A nanobody against an HPF/RaiA family protein from Skermanella

The starting design is a 125-residue nanobody (VHH) whose three CDR loops sit across a strand and neighbouring helices of the target, an HPF/RaiA family ribosome-associated protein from Skermanella. All structures and binding changes here are computed predictions, not laboratory observations.

Target sequence: MIKIEITLSTARLNADRAWDDQFDPVDYAHKLEGRLRPRLEHVVVRTTALGHDHNVDIILPDKAADRQDMTDMLARRIVEAVRSFHQEAPGTVSRLPPRRFQGTG

Starting nanobody: QVQLVESGGGSVQAGGSLRLSCAASGNRFGFIYVGWFRQGPGKEREGVASIDYLLDKTYYTDSVKGRFTISQDNAKNTIYLQMNSLKPEDTAMYFCAGKGFGSSYSSGLTDMQYWGRGTQVTVSS

Structure prediction before any mutation:
Amino acid sequence: MIKIEITLSTARLNADRAWDDQFDPVDYAHKLEGRLRPRLEHVVVRTTALGHDHNVDIILPDKAADRQDMTDMLARRIVEAVRSFHQEAPGTVSRLPPRRFQGTG
Amino acid sequence: QVQLVESGGGSVQAGGSLRLSCAASGNRFGFIYVGWFRQGPGKEREGVASIDYLLDKTYYTDSVKGRFTISQDNAKNTIYLQMNSLKPEDTAMYFCAGKGFGSSYSSGLTDMQYWGRGTQVTVSS
């Protein structure tokens, strides 16, 4: 019924992180989606290396009443949940392997 | 009906400072991003500085790092760009822009949705 599609920019996700401490974008999206699903049943989270910005689509039913109020409520919940998850991400999300230093293996 | 209105542009000598303001109105949804873009004569529009509301981070293009600071006043629904140590190559029309949440039947991963009219910044040698 209500669908939420979150696309996270890989570049922005890791912008402040060292080359050997990069979040695995797939694991990030998976765990964020798991955090959101109890409250937002039809949420999909994915990452992209294409493009430079995040995107969030809130897709309401065609005949939904109070579309403005519903969108405002969902937007607030999404921002709060994503920010809370991001603060926990250093201890929660897996890292990409540092391939350049492992060139001998 | 979101409206973005820039102010604070003008002419300044190289090495000088300016502070741009962007007042947002009509935005009930909030933003995923807000930021400043600029377009110099005969050049493509480029991003300068932005606030990522999802990750609670700020970003700057390399040519302005250490000189420009983006900030916001949540109570006034206003975004600022403090520009220090200005150079002639900073001369451009500066635009405030935002990307919001939307009920969308097509998932666009494209540019900012809302744009101000711009404010001119001219830096002379």
């Amino acid at each position: 019924m209500i669908k939420i599609e979150i696309t996270l920019s890989t570049a922005r996700l890791n912008a402040d992180r060292a080359w050997d401490d990069q979040f695995d974008p797939v694991d990030y999206a998976h765990k964020l989606e798991g955090r959101l699903r109890p409250r937002l049943e039809h949420v999909v989270v994915r990452t992209t290396a294409l493009g430079h910005d995040h995107n969030v689509d809130i897709i309401l039913p065609d005949k939904a009443a109070d579309r403005q109020d519903m969108t405002d409520m969902l937007a607030r919940r999404i921002v709060e949940a994503v920010r809370s998850f991001h603060q926990e991400a250093p201890g929660t999300v897996s890292r990409l392997p540092p391939r350049r230093f492992q060139g001998t293996g | 009906q979101v409206q973005l209105v820039e102010s604070g542009g003008g002419s300044v000598q190289a090495g000088g400072s300016l502070r741009l303001s962007c007042a947002a109105s009509g935005n009930r949804f909030g933003f995923i991003y807000v930021g400043w873009f600029r377009q110099g004569p005969g050049k493509e529009r480029e991003g300068v500085a932005s606030i990522d509301y999802l990750l609670d981070k700020t970003y700057y293009t390399d040519s302005v790092k250490g000189r420009f600071t983006i900030s916001q006043d949540n109570a006034k629904n206003t975004i600022y760009l403090q520009m220090n140590s200005l150079k002639p190559e900073d001369t451009a029309m500066y635009f405030c822009a935002g990307k919001g949440f939307g009920s969308s039947y097509s998932s666009g991963l494209t540019d900012m949705q809302y744009w101000g009219r711009g404010t001119q910044v001219t830096v002379s040698s």

Numbering runs sequentially along each chain and follows no antibody scheme. In CDR1, Phe29 lies against the target helix bearing Gln68, Thr71 and Asp72. In CDR2, Leu54 and Leu55 both touch target His54 and reach the helical surface from Val79 to His86, while Ser50 and Tyr59 hydrogen-bond to target Arg12. CDR3 makes backbone hydrogen bonds with the target strand at Ile58 and places its own Phe101 between strand and helix. Each step applies one or more swaps to the parent, the best design so far.

Step 1. The swaps are F29S+G30R+F101I+S106P. Binder Phe29 touches target Gln68, Thr71 and Asp72, and Phe101 touches target Val56, Ile58, Ala75, Ile78 and Val79. Binder Gly30 has no steady partner, and Ser106 grazes target Asp57. Upon these swaps, the complex is predicted to form more readily, and the variant becomes the parent. The new Arg30 forms a salt bridge with target Asp72, hydrogen-bonds to Gln68 and lies along Thr71 and Ala75. Binder Ser29 only skims that helix, while Ile101 keeps target Val56, Ile58 and Ala75. The added charge pair plausibly helps, but the four effects cannot be separated here.

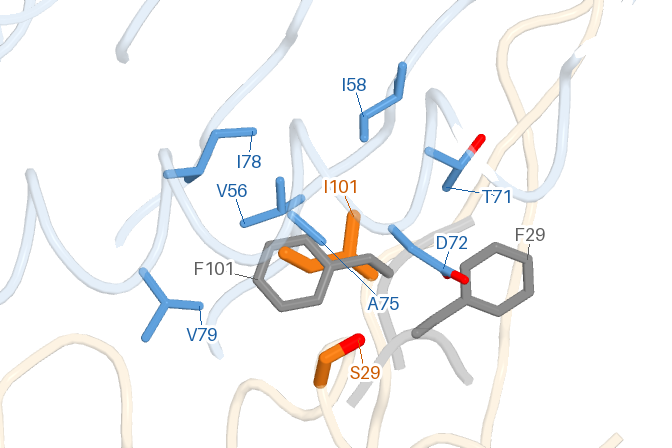
F101I and F29S near target Val56, Ile58, Asp72 and Ala75, with old side chains gray, new ones orange and target residues blue. The close-ups each come from a single predicted structure, whose polar contacts are dashed; the text goes by what most predictions agree on, which may be fewer bonds.

Step 2. I32D+Y33W+Y53K alters CDR1 and CDR2. Binder Ile32 rests on target His54, Asn55 and Val56, Tyr33 hydrogen-bonds to target Asp53, and the Tyr53 backbone bonds to target Arg83. With these swaps, predicted affinity decreases sharply, and the parent stays. The variant cannot be placed reliably on the target, so no contacts explain the loss. One possibility is that aspartate is costly to bury where isoleucine sat.

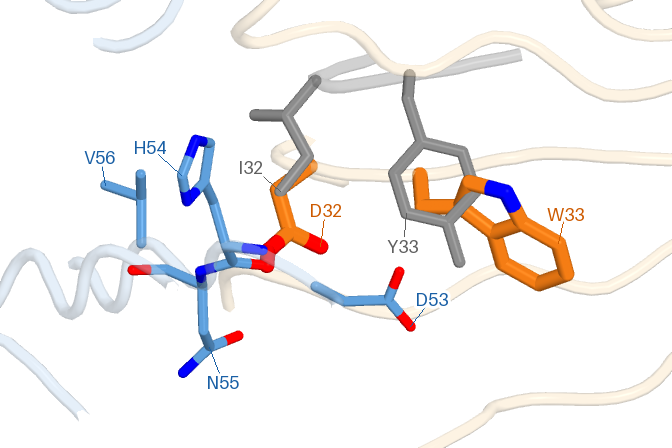
I32D and Y33W beside target Asp53, His54, Asn55 and Val56.

Step 3. L54I replaces a leucine that nestles against target His54, Val79 and Val82 and shares a backbone hydrogen bond with Arg83. Through this one swap, modelled affinity falls steeply, and the parent is kept. No dependable bound arrangement emerges. Isoleucine matches leucine in size but branches closer to the backbone, which suggests that shape matters here as well as hydrophobicity.

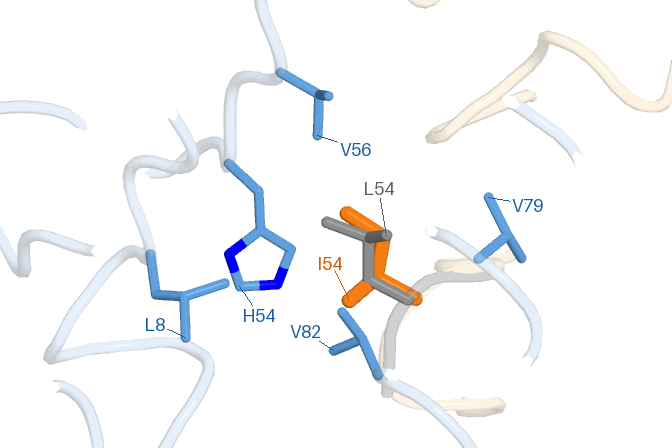
L54I among target Leu8, His54, Val56, Val79 and Val82.

Step 4. G102R adds a side chain to a CDR3 glycine whose backbone pairs with target Val56 and Ile58. Upon this swap, the complex is expected to form more readily, and Arg102 is carried forward. The backbone pairing survives, and the arginine forms a salt bridge with target Asp57, which binder Leu109 now also touches. The likely benefit is a matched charge added without disturbing the strand pairing.

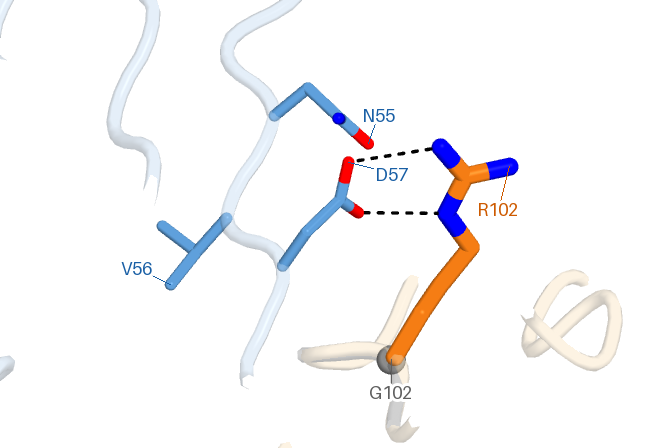
G102R alongside target Asn55, Val56 and Asp57.

Step 5. The swaps are L55F+S104Y+T110S. Binder Leu55 touches target Arg12, Leu13, His54 and His86, Ser104 runs along target Ile58 to Leu60, and Thr110 has no lasting contact. In this event, computed affinity decreases, so the parent stands. Binder Phe55 adds target Leu8 and Tyr104 leans on target Asp57, but CDR3 loses its hydrogen bond to target Thr71 and its contact with Arg67. The bulky tyrosine may shift the loop, though no swap is isolated.

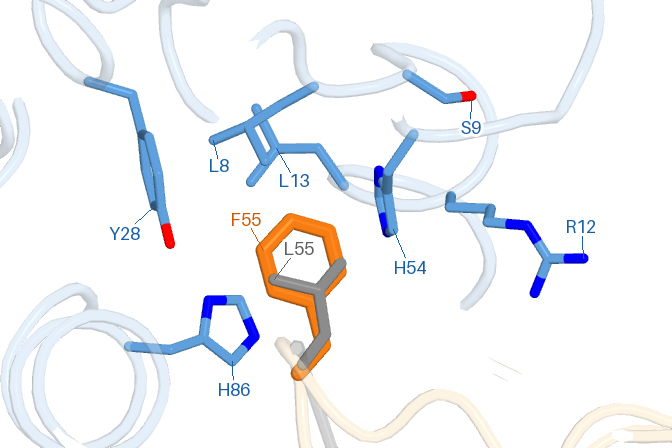
L55F among target Leu8, Arg12, Leu13, Tyr28, His54 and His86.

Step 6. Y53I+L55F+K99N changes binder Tyr53, backbone-bonded to target Arg83; Leu55, in the pocket by target Leu13 and His86; and Lys99, bonded to the backbone of target His54. Through these swaps, predicted affinity falls a long way, and none is kept. Both hydrogen bonds persist, and the phenylalanine reaches target Leu8 and Tyr28. However, binder Arg30 loses its salt bridge to target Asp72 and sits near the like charge of Arg76. That indirect change may contribute to the loss.

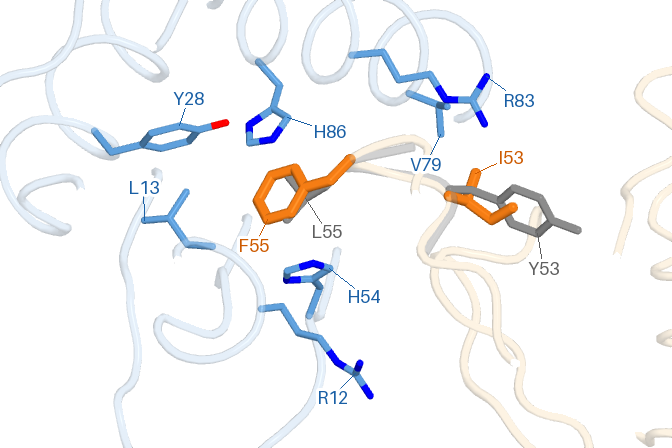
L55F and Y53I near target Leu13, Tyr28, Val79, Arg83 and His86.

Step 7. In D52F+I101Y+Y105F, the outgoing Asp52 hydrogen-bonds to target His54, Ile101 sits among target Val56, Ile58 and Ala75, and Tyr105 rests on target Arg67. Upon these swaps, the modelled complex forms far less readily, leaving the parent in place. Binder Phe52 touches target His54 without a hydrogen bond, binder Ile32 and Leu54 lose that histidine, and Phe105 has no steady partner. A ring crowding a polar site is a plausible cause, although the other swaps may share the cost.

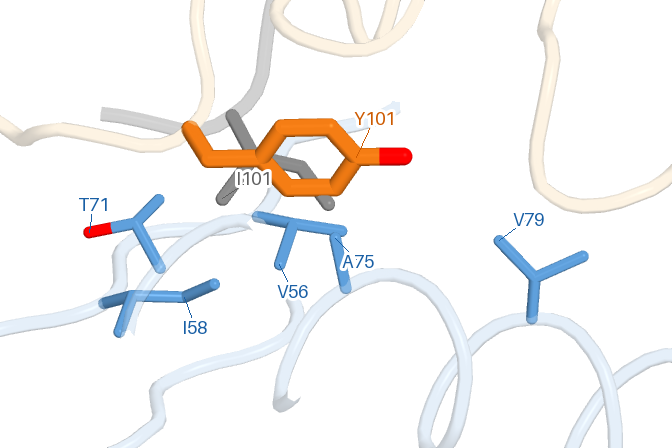
I101Y amid target Val56, Ile58, Thr71, Ala75 and Val79.

Step 8. D52T changes only the aspartate that hydrogen-bonds to target His54. With threonine there, affinity is predicted to decrease greatly, and the parent remains. The variant has no trustworthy placement from which to read contacts. Taken with step 7, this suggests that the site needs aspartate's charge or geometry, and that a small polar group is not enough.

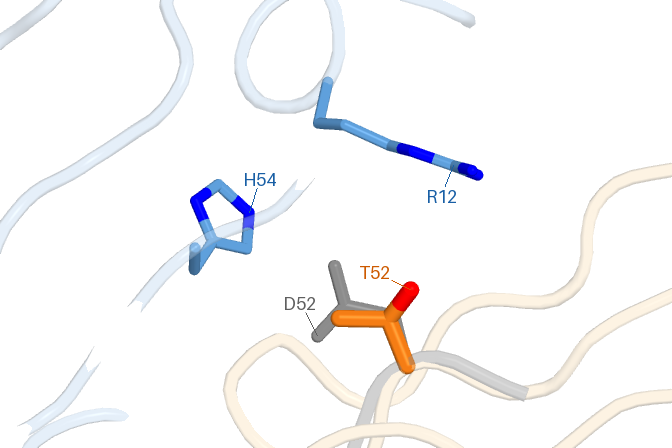
D52T beside target Arg12 and His54.

Step 9. The swaps are R28T+L55F+Y105S. Binder Arg28 has no steady contact, Leu55 touches target Arg12, Leu13, His54 and His86, and Tyr105 lies on target Arg67. Through this combination, computed affinity rises, and the variant becomes the parent. Binder Phe55 extends to target Leu8 and Tyr28. Binder Ser105 only brushes target Arg67, but the neighbouring Ser104 backbone now bonds to it. A fuller pocket may help, yet L55F also appears in steps 5 and 6, so any benefit seems to depend on the accompanying swaps.

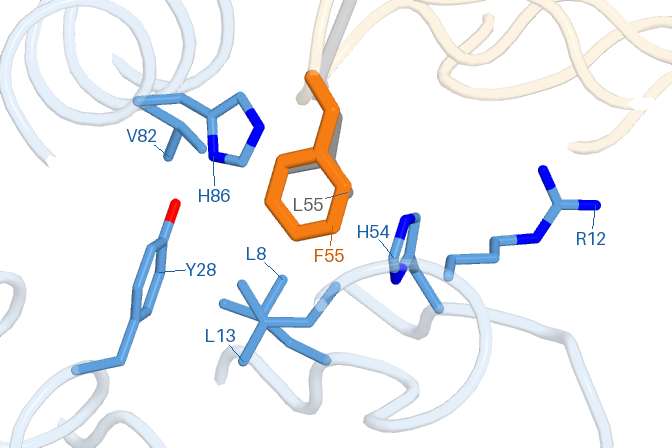
L55F surrounded by target Leu8, Arg12, Leu13, Tyr28, His54 and His86.

Step 10. Y53I alone replaces the tyrosine whose backbone bonds to target Arg83. Upon this swap, the complex is predicted to form about as readily, and the parent is retained. The bond survives, although a few contacts elsewhere lapse. A backbone contact probably asks little of the side chain. In hindsight, K99N becomes the likeliest source of the loss in step 6, though it is not tested alone.

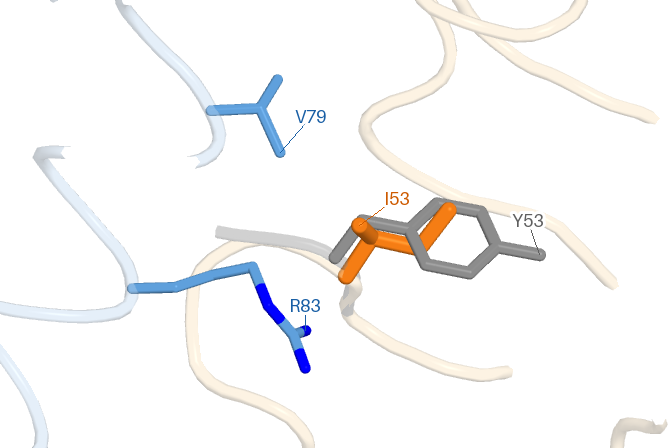
Y53I next to target Val79 and Arg83.

Step 11. S103V+S104Y+Q113G lies within CDR3. Binder Ser103 touches target Thr71, Ser104 hydrogen-bonds to target Ile58, Leu60 and Arg67, and Gln113 has no regular partner. In the event of these swaps, expected affinity decreases, and they are dropped. Binder Val103 moves to target Leu60 and Asp66, while Tyr104 pairs with the strand but loses target Arg67. Both variants carrying S104Y fare worse, hinting that a small hydroxyl side chain fits better, though neither isolates it.

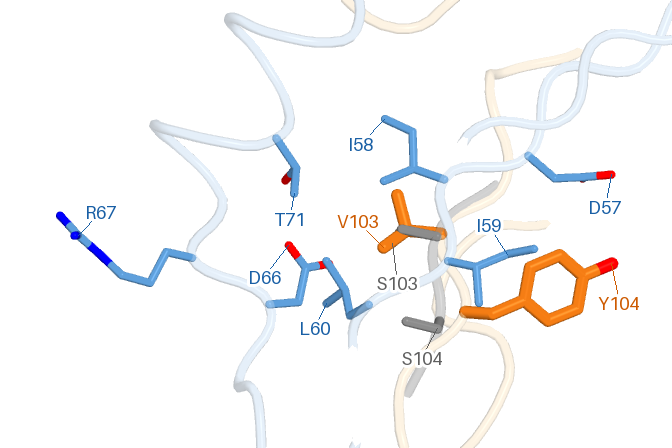
S104Y and S103V near target Asp57 to Leu60, Asp66, Arg67 and Thr71.

Step 12. Y33E+F55N+S104F replaces binder Tyr33, which lies against target Arg12; Phe55, which fills the pocket reaching target Leu8 and Tyr28; and Ser104, which bonds to the target strand and Arg67. Through these swaps, modelled affinity falls heavily, and the parent stays. No convincing complex is found. Removing two aromatic contacts and a hydrogen-bonding hydroxyl could each be costly.

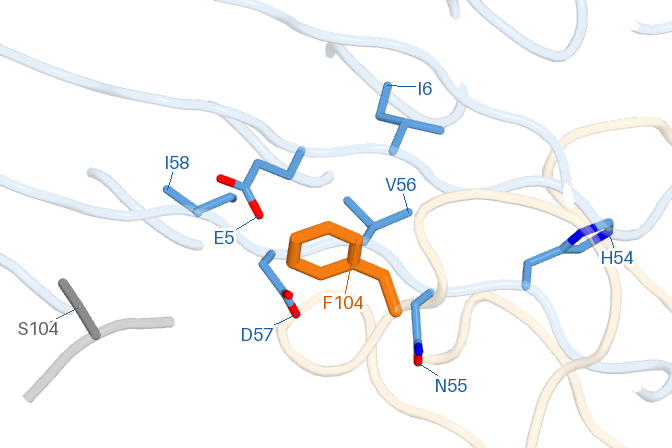
S104F, with the variant laid onto the parent's pose, near target Glu5, Ile6 and His54 to Ile58.

Step 13. The swaps are R30K+S50Y+S105Y. Binder Arg30 engages target Gln68, Thr71, Asp72 and Ala75, Ser50 hydrogen-bonds to target Arg12, and Ser105 grazes target Arg67. Upon these swaps, the complex is computed to form much less readily, so the parent is unchanged. Lysine keeps the salt bridge to target Asp72 but none of arginine's other contacts. Binder Tyr50 still bonds to target Arg12, while binder Tyr33 loses it. Reduced helix contact and crowding by the new Tyr50 are both possible causes.

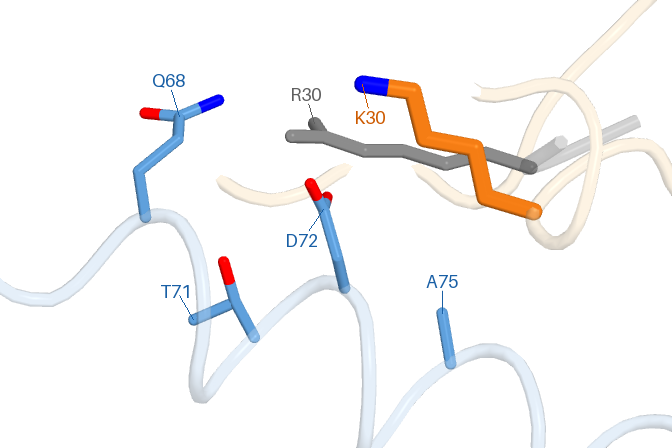
R30K facing target Gln68, Thr71, Asp72 and Ala75.

Step 14. S105G removes a side chain that only skims target Arg67. With glycine there, predicted affinity stays roughly put, and the parent keeps its serine. The glancing contact remains, and binder Arg30 loses its hydrogen bond to target Gln68. Neither that bond nor the serine side chain appears to contribute much.

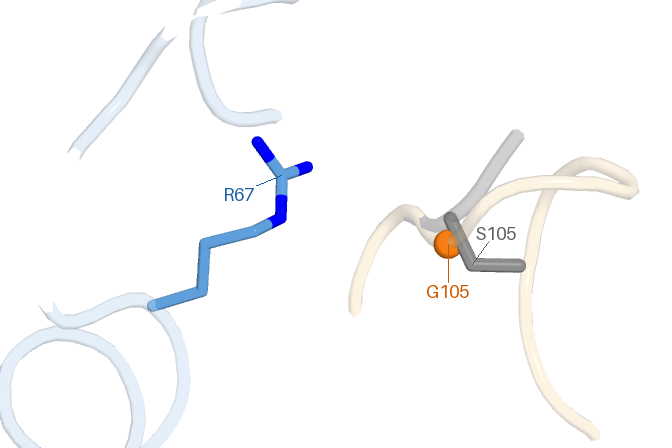
S105G beside target Arg67.

Step 15. F55P replaces the ring seated among target Leu8, Arg12, Leu13, Tyr28, His54 and His86. Through this swap, computed affinity falls sharply, and phenylalanine is retained. Proline touches only target His86, and binder Ile32 and Tyr33 also lose contacts. It probably leaves the pocket largely empty, and its constrained backbone may distort CDR2.

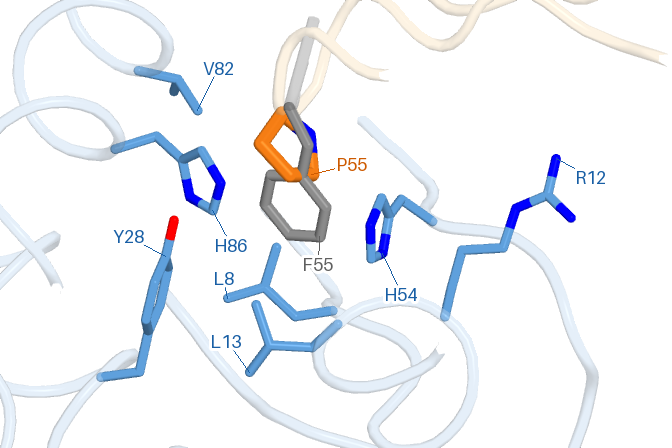
F55P among target Leu8, Arg12, Leu13, Tyr28, His54 and His86.

Step 16. R30I replaces the arginine that pairs with target Asp72 and contacts Gln68, Thr71 and Ala75. Upon this swap, the complex is expected to form far less readily, and the parent stands. Isoleucine rests against target Ala75 and Arg76 with no salt bridge or hydrogen bond. This single swap supports the idea that the arginine's charge and reach matter, and that nonpolar contact does not replace them.

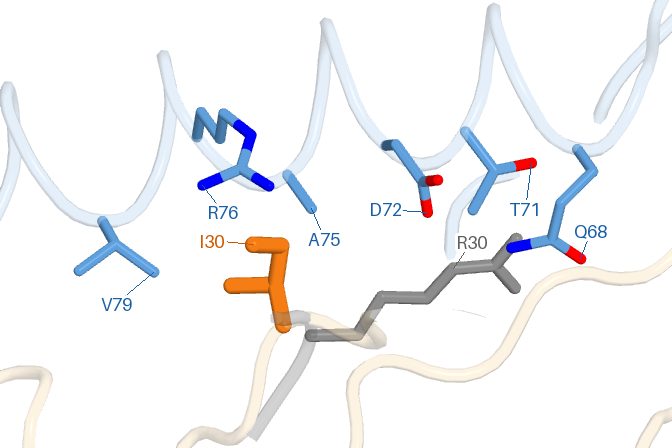
R30I near target Gln68, Thr71, Asp72, Ala75 and Arg76.

Step 17. The swaps are L54Q+F55Y+D56E+S104A. Binder Leu54 touches target His54, Val79 and Val82, Phe55 occupies the adjacent pocket, Asp56 lies against target Arg83, and Ser104 bonds to the target strand and Arg67. In this event, modelled affinity decreases greatly, and the parent is kept. The variant finds no reliable position on the target. Burying polar groups in two largely hydrophobic sites is a reasonable suspect, but the four swaps cannot be separated.

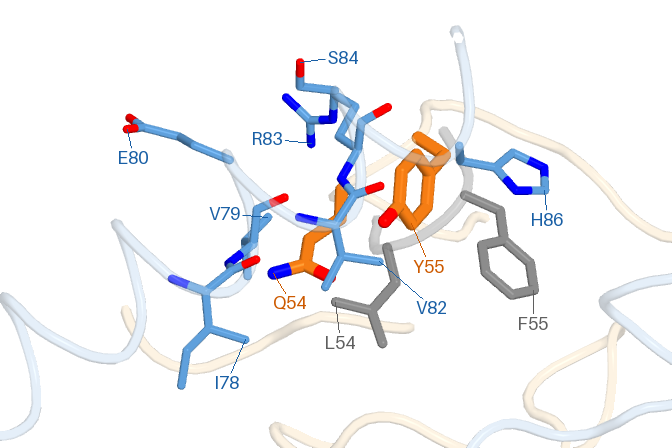
F55Y and L54Q, with the variant laid onto the parent's pose, near target Val79, Val82, Arg83 and His86.

The best design overall comes from step 9 and carries R28T+F29S+G30R+L55F+F101I+G102R+Y105S+S106P. It is predicted to bind far better than the starting design, and its interface is modelled with confidence.

Final nanobody: QVQLVESGGGSVQAGGSLRLSCAASGNTSRFIYVGWFRQGPGKEREGVASIDYLFDKTYYTDSVKGRFTISQDNAKNTIYLQMNSLKPEDTAMYFCAGKGIRSSSPSGLTDMQYWGRGTQVTVSS

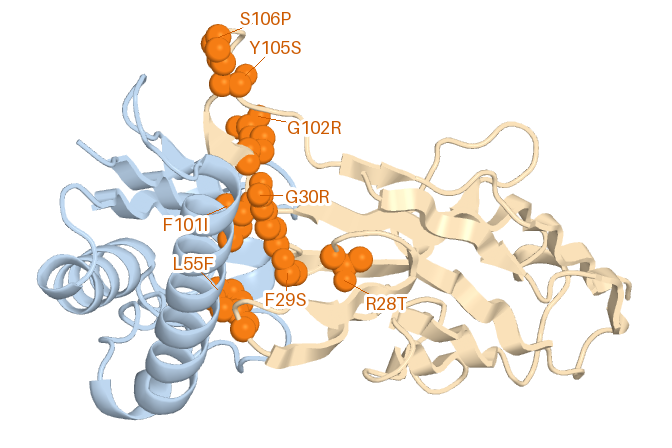
The final complex, with the target pale blue, the binder pale orange and side chains that differ from the start shown as orange spheres.

The predictions favor a binder that meets two of the target's acidic residues with arginines: Arg30 against target Asp72 on the helix, and Arg102 against target Asp57 on the strand. Single swaps support both. In CDR2, they favor aspartate at 52, which pairs with target Arg12 and His54 in the final model, and leucine at 54 against target Val79 and Val82. Binder position 55 appears to need a sizeable hydrophobic side chain for the pocket lined by target Leu8, Leu13 and Tyr28. Phenylalanine reaches more of it than leucine does, although that advantage is never isolated.

In CDR3, the favored design keeps its backbone paired with target Val56 and Ile58 and holds a hydrophobic Ile101 between strand and helix. Binder Lys99 and Ser104 supply polar contacts that look worth preserving, on the weaker evidence of combined swaps. There is some freedom at binder positions 53 and 105, where isoleucine and glycine respectively change little.

The predictions argue most clearly against isoleucine at binder positions 30 or 54, threonine at 52 and proline at 55. More tentatively, they discourage polar or charged replacements at 32, 54 and 55, and aromatic bulk at 50, 52 and 104.